Engineer: This site on the FeS cluster biogenesis domain-containing protein from Saccharibacillus mixes greasy side chains with charges and exposed backbone. A minibinder has to cover the former without leaving the polar groups short of partners.

The target is: MSLTMRVSPEAQALLQQKFDGRPGYLRVAYDNEGCGCSLSGAIALWIVDEQKTSDLDIASDSGIPFIVDRNDAVYFDENLSITISGFDKSSVRLASDGQSYGSSIPLEDRRDAARISS

The starting binder is: SPSKEKELREALEWFEEQIENMMKEIREFIEKARKGVSEEEARRFVDQIRKRLERIVRLFREMLREILQ

Modelled complex:
């Protein structure tokens, strides 16, 4: 499976700001943990410290190392894109060629600040 | 080997979980359909399920290939 992520220039700048010059991976997440009744899991972008054994790489020429858990990968098309959306241009849209996964995807930094050193 | 057997069992469990999640999605759609859905909405749902199944099978094949090299 060859997953790809295209990142608009504006989205790349936003994401790089969130990385704040610290190392990490950007996980595309489909969070349905704890929701026993819905197939509509919450889609999010998480900056994390490390890859898991179950993570798949998502190829991107943005310089951002995208990953997705194998359990979550089944919910996404292979050719993904991130763009800026929203009235204030501070939200991220995740989509594929024929589908939108959301226009205001939560972007959360889940790295441990005490463990980050360069 | 015990490690290879564990990896095969984990791959099977992953596959079963993905199939069960897909079945939950289908059951929810059938419940919605009893209240009425358009032909186009049903077609889109079936296409979504077809794509889901294709991704599940493709990933499962990759997992088995990795284990059985």
């Amino acid at each position: 499976m060859s997953l790809t992520m295209r990142v608009s220039p504006e989205a790349q700048a936003l994401l790089q700001q969130k990385f704040d010059g610290r190392p990490g991976y950007l996980r595309v997440a489909y969070d349905n943990e704890g929701c026993g009744c819905s197939l509509s899991g919450a889609i999010a972008l998480w900056i994390v410290d490390e890859q898991k054994t179950s993570d798949l790489d998502i190829a991107s020429d943005s310089g951002i190392p995208f990953i997705v858990d194998r359990n979550d990968a089944v919910y996404f098309d292979e050719n993904l894109s991130i763009t800026i959306s929203g009235f204030d241009k501070s939200s991220v849209r995740l989509a594929s060629d024929g589908q939108s996964y959301g226009s205001s995807i939560p972007l959360e930094d889940r790295r441990d600040a005490a463990r980050i050193s360069s | 080997s015990p490690s290879k057997e564990k990896e095969l069992r984990e791959a099977l469990e992953w596959f079963e979980e993905q199939i069960e999640n897909m079945m939950k999605e289908i059951r929810e759609f059938i419940e919605k359909a009893r209240k009425g859905v358009s032909e186009e909405e049903a077609r889109r749902f079936v296409d979504q399920i077809r794509k889901r199944l294709e991704r599940i099978v493709r990933l499962f094949r990759e997992m088995l290939r990795e284990i059985l090299q």

Analyst: Every structure and binding outcome here is a computed prediction, not a measurement. The binder starts with two helices against the site. On the first, Trp14 and Gln18 hydrogen-bond to target Asn71. On the second, Arg52, Arg55 and Ile56 gather around target Val74, while Arg58, Leu59 and Glu62 meet target Met1.

Engineer: Is the R61M variant predicted to bind more strongly?

Analyst: Yes, it appears to, and it becomes the best design so far. Neither arginine nor methionine at this second-helix position keeps a lasting contact with the target, so the contacts do not explain the gain.

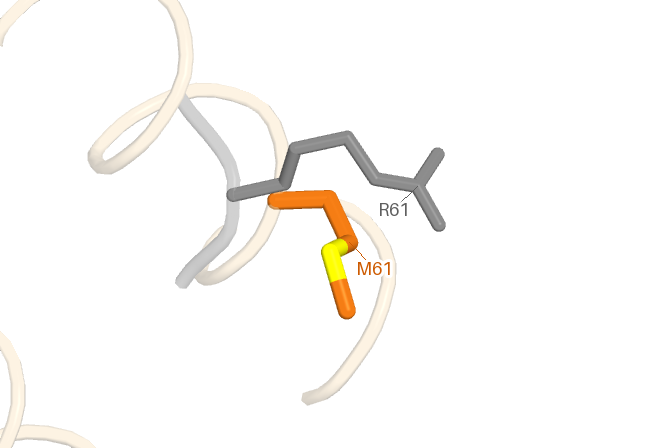
R61M, with the old side chain gray and the new one orange; target residues, otherwise blue, are too distant to appear. Only one of the repeated predictions is pictured each time, with dashes for its possible hydrogen bonds; the text counts only contacts that most of the models share.

Engineer: Is Q48V/I56W/L59M/M63E worse at binding than the best design so far?

Analyst: Yes, it is predicted to be far worse, with no reliable bound arrangement. Binder Ile56 ordinarily rests on target Val74, Leu59 on target Met1 and Leu56, and Met63 on target Arg70. A bulky tryptophan or a new charge may disrupt that packing, but no single mutation can be blamed.

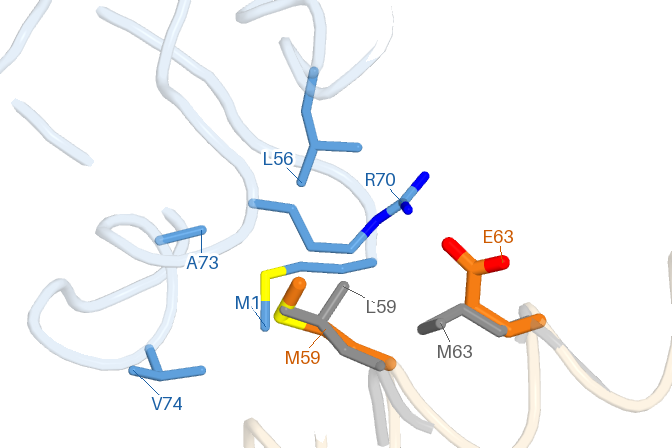
L59M and M63E overlaid on the earlier pose, with target Met1, Leu56, Arg70, Ala73 and Val74.

Engineer: Would R58A make binding worse or better?

Analyst: Neither, by prediction, so Arg58 stays. Alanine gives up a salt bridge to target Glu78 and contact with target Met1. Perhaps this ion pair earns little because water competes for both charges.

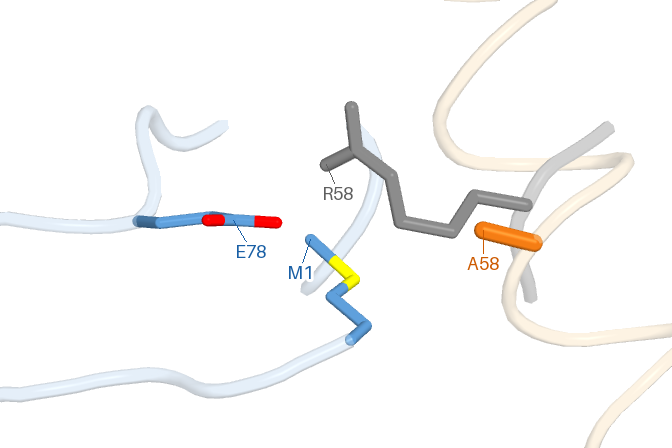
R58A beside target Met1 and Glu78.

Engineer: Does L59M alone undermine what the best design so far does well?

Analyst: Yes, predicted binding weakens, and leucine stays. Methionine still touches target Met1, but trades target Leu56 for Arg70 and Ala73. Binder Arg58 also loses contact with Met1, while binder Glu28 gains a hydrogen bond to the backbone of target Ser38. A flexible, unbranched chain may fill this spot less snugly than a branched one.

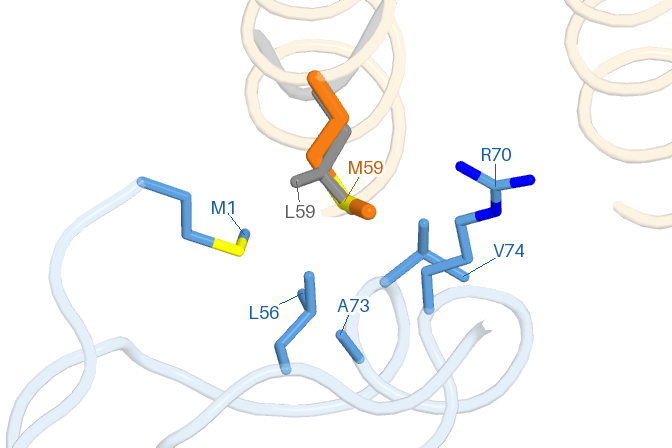
L59M among target Met1, Leu56, Arg70, Ala73 and Val74.

Engineer: Compare R52K/L59W/M63W with the best design so far: which binds more tightly?

Analyst: The existing design, by a wide predicted margin. The variant cannot be placed with confidence. Binder Arg52 normally lies against target Val74 and Tyr75 and bonds to the Val74 backbone. Lysine may not reproduce that, and the tryptophans may crowd target Met1 and Arg70.

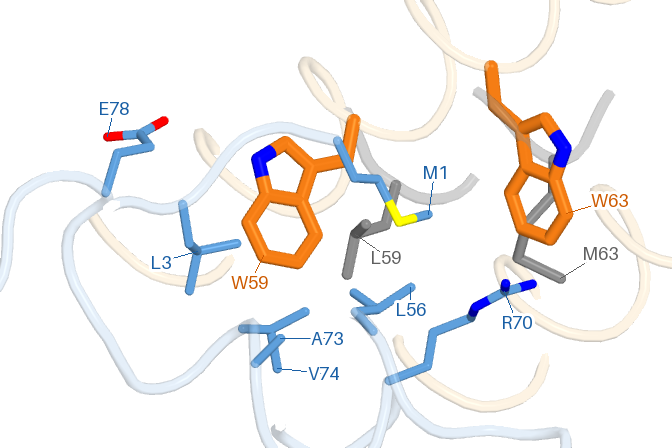
L59W and M63W with nearby target residues, including Met1, Leu56 and Arg70.

Engineer: After F45Y/L59M, does the binder attach better?

Analyst: No, it is expected to attach less well. Binder Phe45 grazes target Leu39, whereas tyrosine holds no contact. Met59 again trades target Leu56 for Arg70 and Ala73, and binder Arg52 loses its backbone bond to target Val74. Since L59M is unfavorable alone, the tyrosine's effect is unclear.

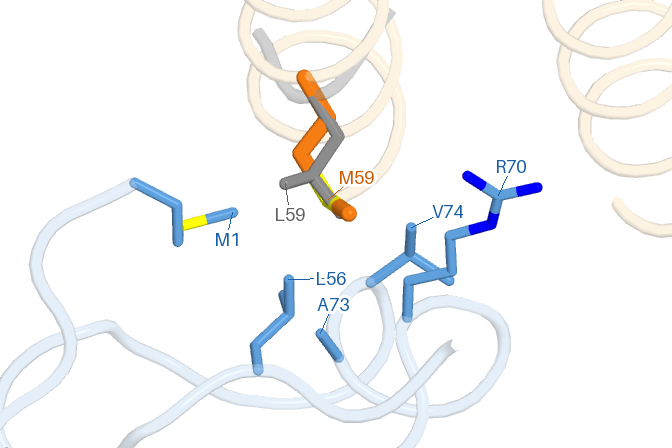
L59M in this double variant, with target Met1, Leu56, Arg70, Ala73 and Val74.

Engineer: Is E25H/E62Y predicted to bind more strongly?

Analyst: No, far more weakly, with no dependable docking. Binder Glu25 normally touches target Ser38, and Glu62 lies against target Met1 and hydrogen-bonds to its backbone. Swapping these flexible acids for rings may spoil the fit or the charge balance.

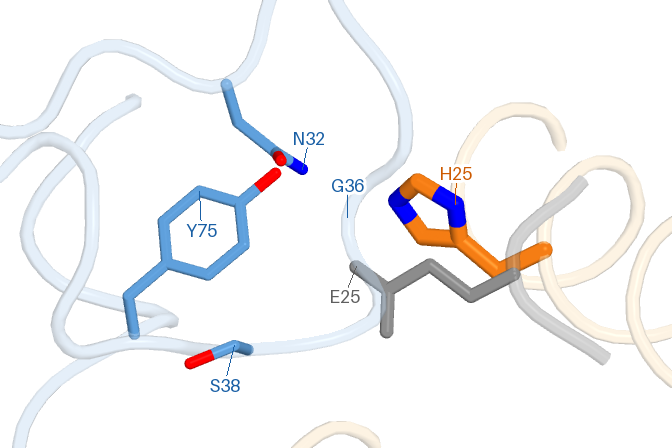
E25H near target Asn32, Gly36, Ser38 and Tyr75.

Engineer: Is W14D/E25V/R55L/M63T worse at binding than the best design so far?

Analyst: Yes, much worse in the prediction, and its placement is uncertain. Binder Arg55 ordinarily touches target Met1, bonds to the backbone of target Val74 and Phe76, and pairs with target Asp77. Leucine cannot make those polar links. That is a plausible cause, though the other mutations also alter side chains facing target Ser38, Arg70 and Asn71.

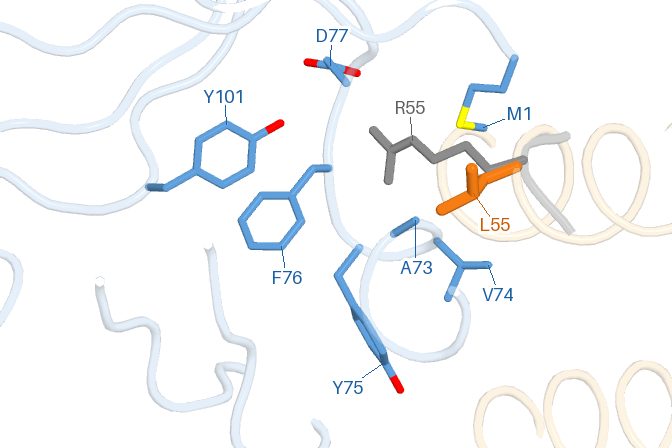
R55L overlaid on the earlier pose, with target residues including Met1, Val74, Phe76 and Asp77.

Engineer: Would K51I/R52A make binding worse or better?

Analyst: Far worse, as modelled, with no convincing complex. Binder Lys51 only brushes target Asp77, so losing Arg52's hold on target Val74 and Tyr75 seems the likelier cause. Both mutations remove a positive charge, however, and their effects are not separated.

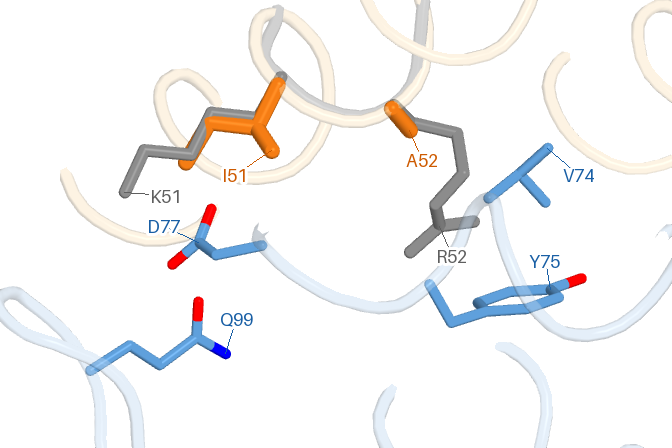
R52A and K51I overlaid on the earlier pose, with target Val74, Tyr75, Asp77 and Gln99.

Engineer: Does K6R/W14F/E25D undermine the best design so far?

Analyst: No, it improves predicted binding, and all three first-helix mutations carry forward. Phe14 rests against target Arg70 and Asn71, giving up tryptophan's hydrogen bond to Asn71 and its contact with Val74. Asp25 leaves target Ser38 and just reaches Leu39, while binder position 6 stays out of contact. Binder Arg52 also loses its backbone bond to Val74. These changes are mostly losses and do not readily explain the gain.

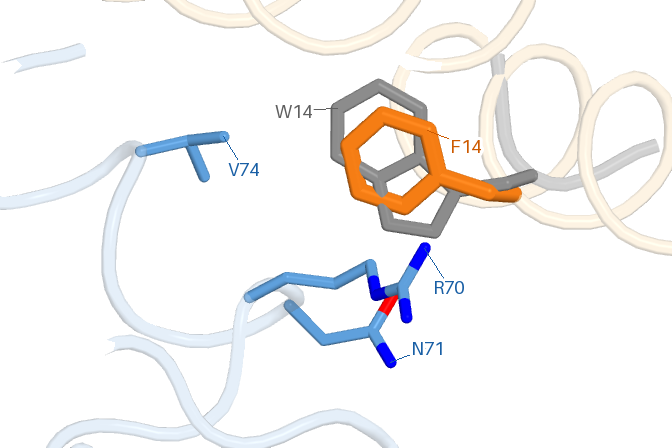
W14F beside target Arg70, Asn71 and Val74.

Engineer: Which binds more tightly, Q18N/I19M/N21K/E62D or the best design so far?

Analyst: The variant is predicted to, so its mutations are kept. Asn18 still hydrogen-bonds to target Asn71, though without glutamine's backbone bond there or its contact with target Val74. Asp62 keeps the bond to target Met1's backbone but loses the packing. Lys21, like the asparagine before it, skims target Tyr75, and binder position 19 remains off the interface. Shorter polar chains may lose less freedom on binding, but the credit belongs to the set.

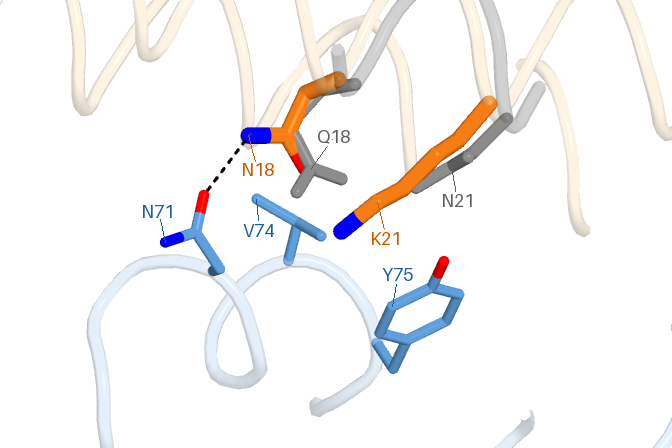
Q18N and N21K with target Asn71, Val74 and Tyr75.

Engineer: After L12R/L68F, does the binder attach better?

Analyst: No, it is expected to attach about as before, and neither mutation is kept. These positions, one on each helix, have no persistent target contact before or after.

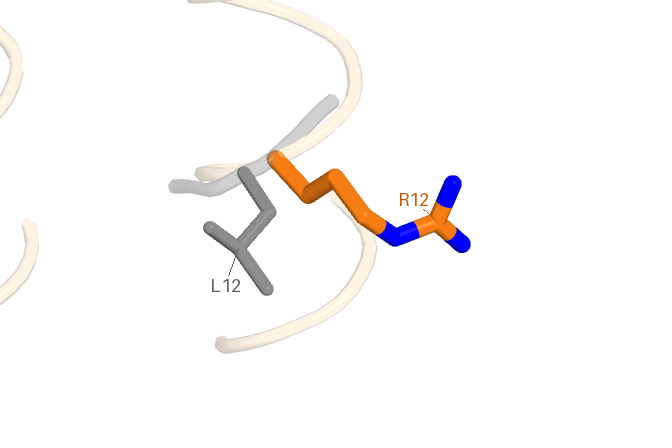
L12R, with no target residue near enough to draw.

Engineer: Is V46A predicted to bind more strongly?

Analyst: No, it appears comparable, and valine stays. Neither side chain engages the target from this second-helix position, which may be why trimming it is tolerated.

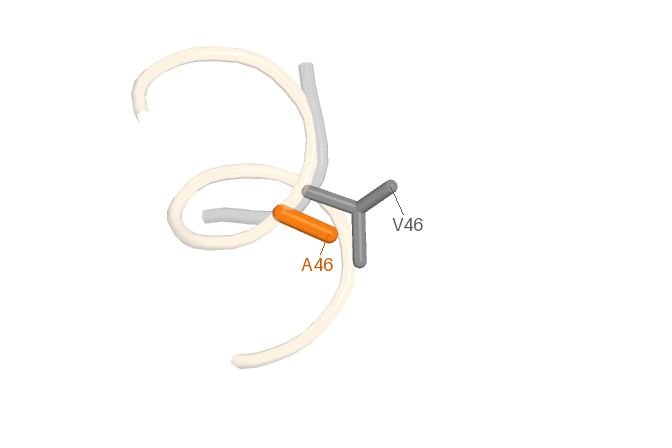
V46A, with no target residue in drawing range.

Engineer: Is F45V/R55F/R58N/L59W worse at binding than the best design so far?

Analyst: Yes, far worse by prediction, with no trustworthy pose. The mutations shrink binder Phe45, which now lies on target Leu39, and remove the arginines paired with target Asp77 and Glu78. They also enlarge Leu59, which at this stage contacts only target Met1. Since R58A is tolerated earlier, losing Arg55's network or crowding position 59 seems more suspect.

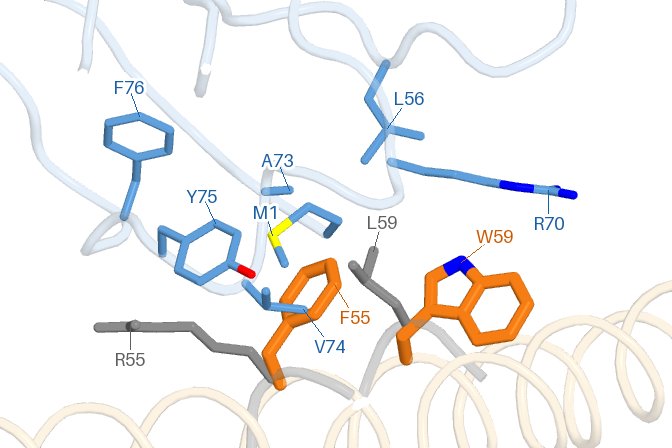
R55F and L59W with target residues including Met1, Leu56, Val74 and Phe76.

Engineer: Would E28A make binding worse or better?

Analyst: Neither, as computed, so glutamate stays. This first-helix residue touches target Leu39 in the starting design, but by now has no stable contact to lose, and alanine adds none.

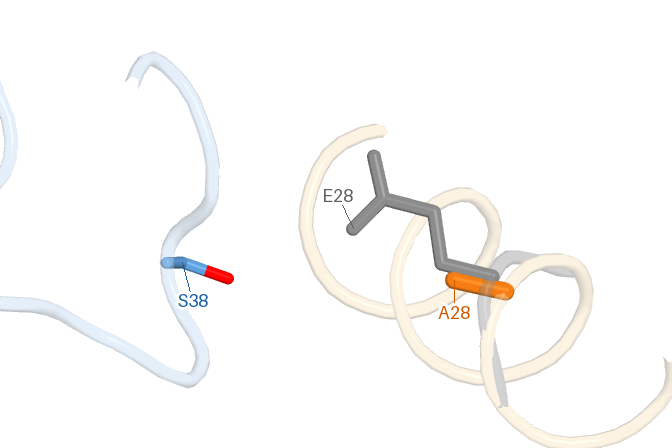
E28A near target Ser38.

Engineer: Does R58K/L59I undermine the best design so far?

Analyst: No, it is predicted to build on it, and both mutations are kept. Lys58 preserves the salt bridge to target Glu78 while letting go of Met1. Ile59 reaches target Leu56 and Arg70 as well as Met1, and binder Gln48 gains contact with target Leu39. Isoleucine branches closer to the backbone than leucine and may fit this patch better, though its effect is not isolated.

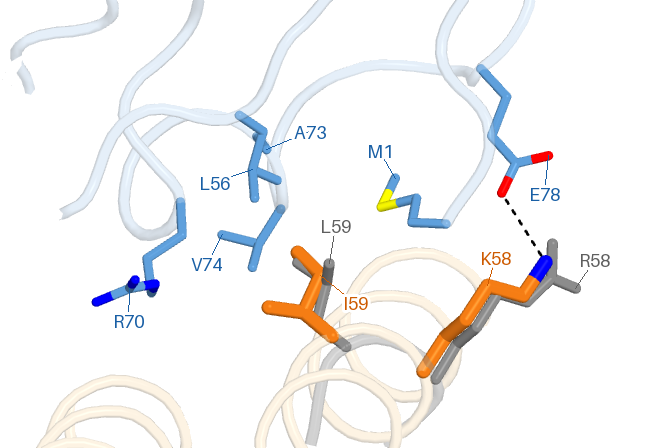
L59I and R58K with target residues including Met1, Leu56, Arg70 and Glu78.

Engineer: Compare I59A with the best design so far: which binds more tightly?

Analyst: The isoleucine design is predicted to bind far more tightly, and the variant has no clear bound position. A methyl group probably cannot span target Met1, Leu56 and Arg70. As a lone mutation, this directly supports the importance of binder position 59.

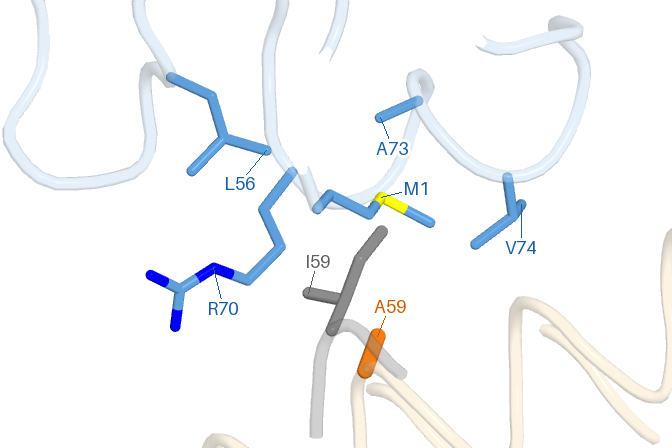
I59A among target Met1, Leu56, Arg70, Ala73 and Val74.

Engineer: Which design is best overall?

Analyst: The one carrying K6R/W14F/Q18N/I19M/N21K/E25D/R58K/L59I/R61M/E62D. It is predicted to bind far better than the start, with a confidently modelled interface.

Its sequence is: SPSKERELREALEFFEENMEKMMKDIREFIEKARKGVSEEEARRFVDQIRKRLERIVKIFMDMLREILQ

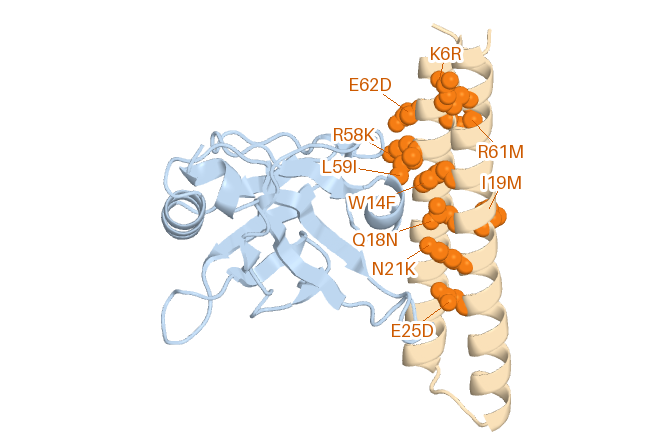
The final complex, with the target pale blue, the binder pale orange and side chains that differ from the start as orange spheres.

Engineer: What does this target want from a binder?

Analyst: The predictions favor a medium-sized, branched hydrophobic residue at binder position 59, against target Met1, Leu56 and Arg70. Binder Ile56 and Met63 flank it, covering target Val74 and Arg70. They also favor keeping arginine at 52 and 55, although that evidence comes from combined mutations. In the final model, Arg52 hydrogen-bonds to target Ser38 and Tyr75, and Arg55 links the backbone of target Val74 and Phe76 with Asp77.

Around this center, the favored binder has an aromatic Phe14 over target Arg70, Asn71 and Val74, with Phe45 and Gln48 on target Leu39. Short polar side chains at 18, 25 and 62 bond to target Asn71, Ser38 and the Met1 backbone, respectively. The salt bridge from position 58 looks optional.

The predictions argue against alanine or methionine at 59. They also disfavor combinations that put tryptophan at 56, 59 or 63, put rings at both 25 and 62, or remove Arg52 or Arg55.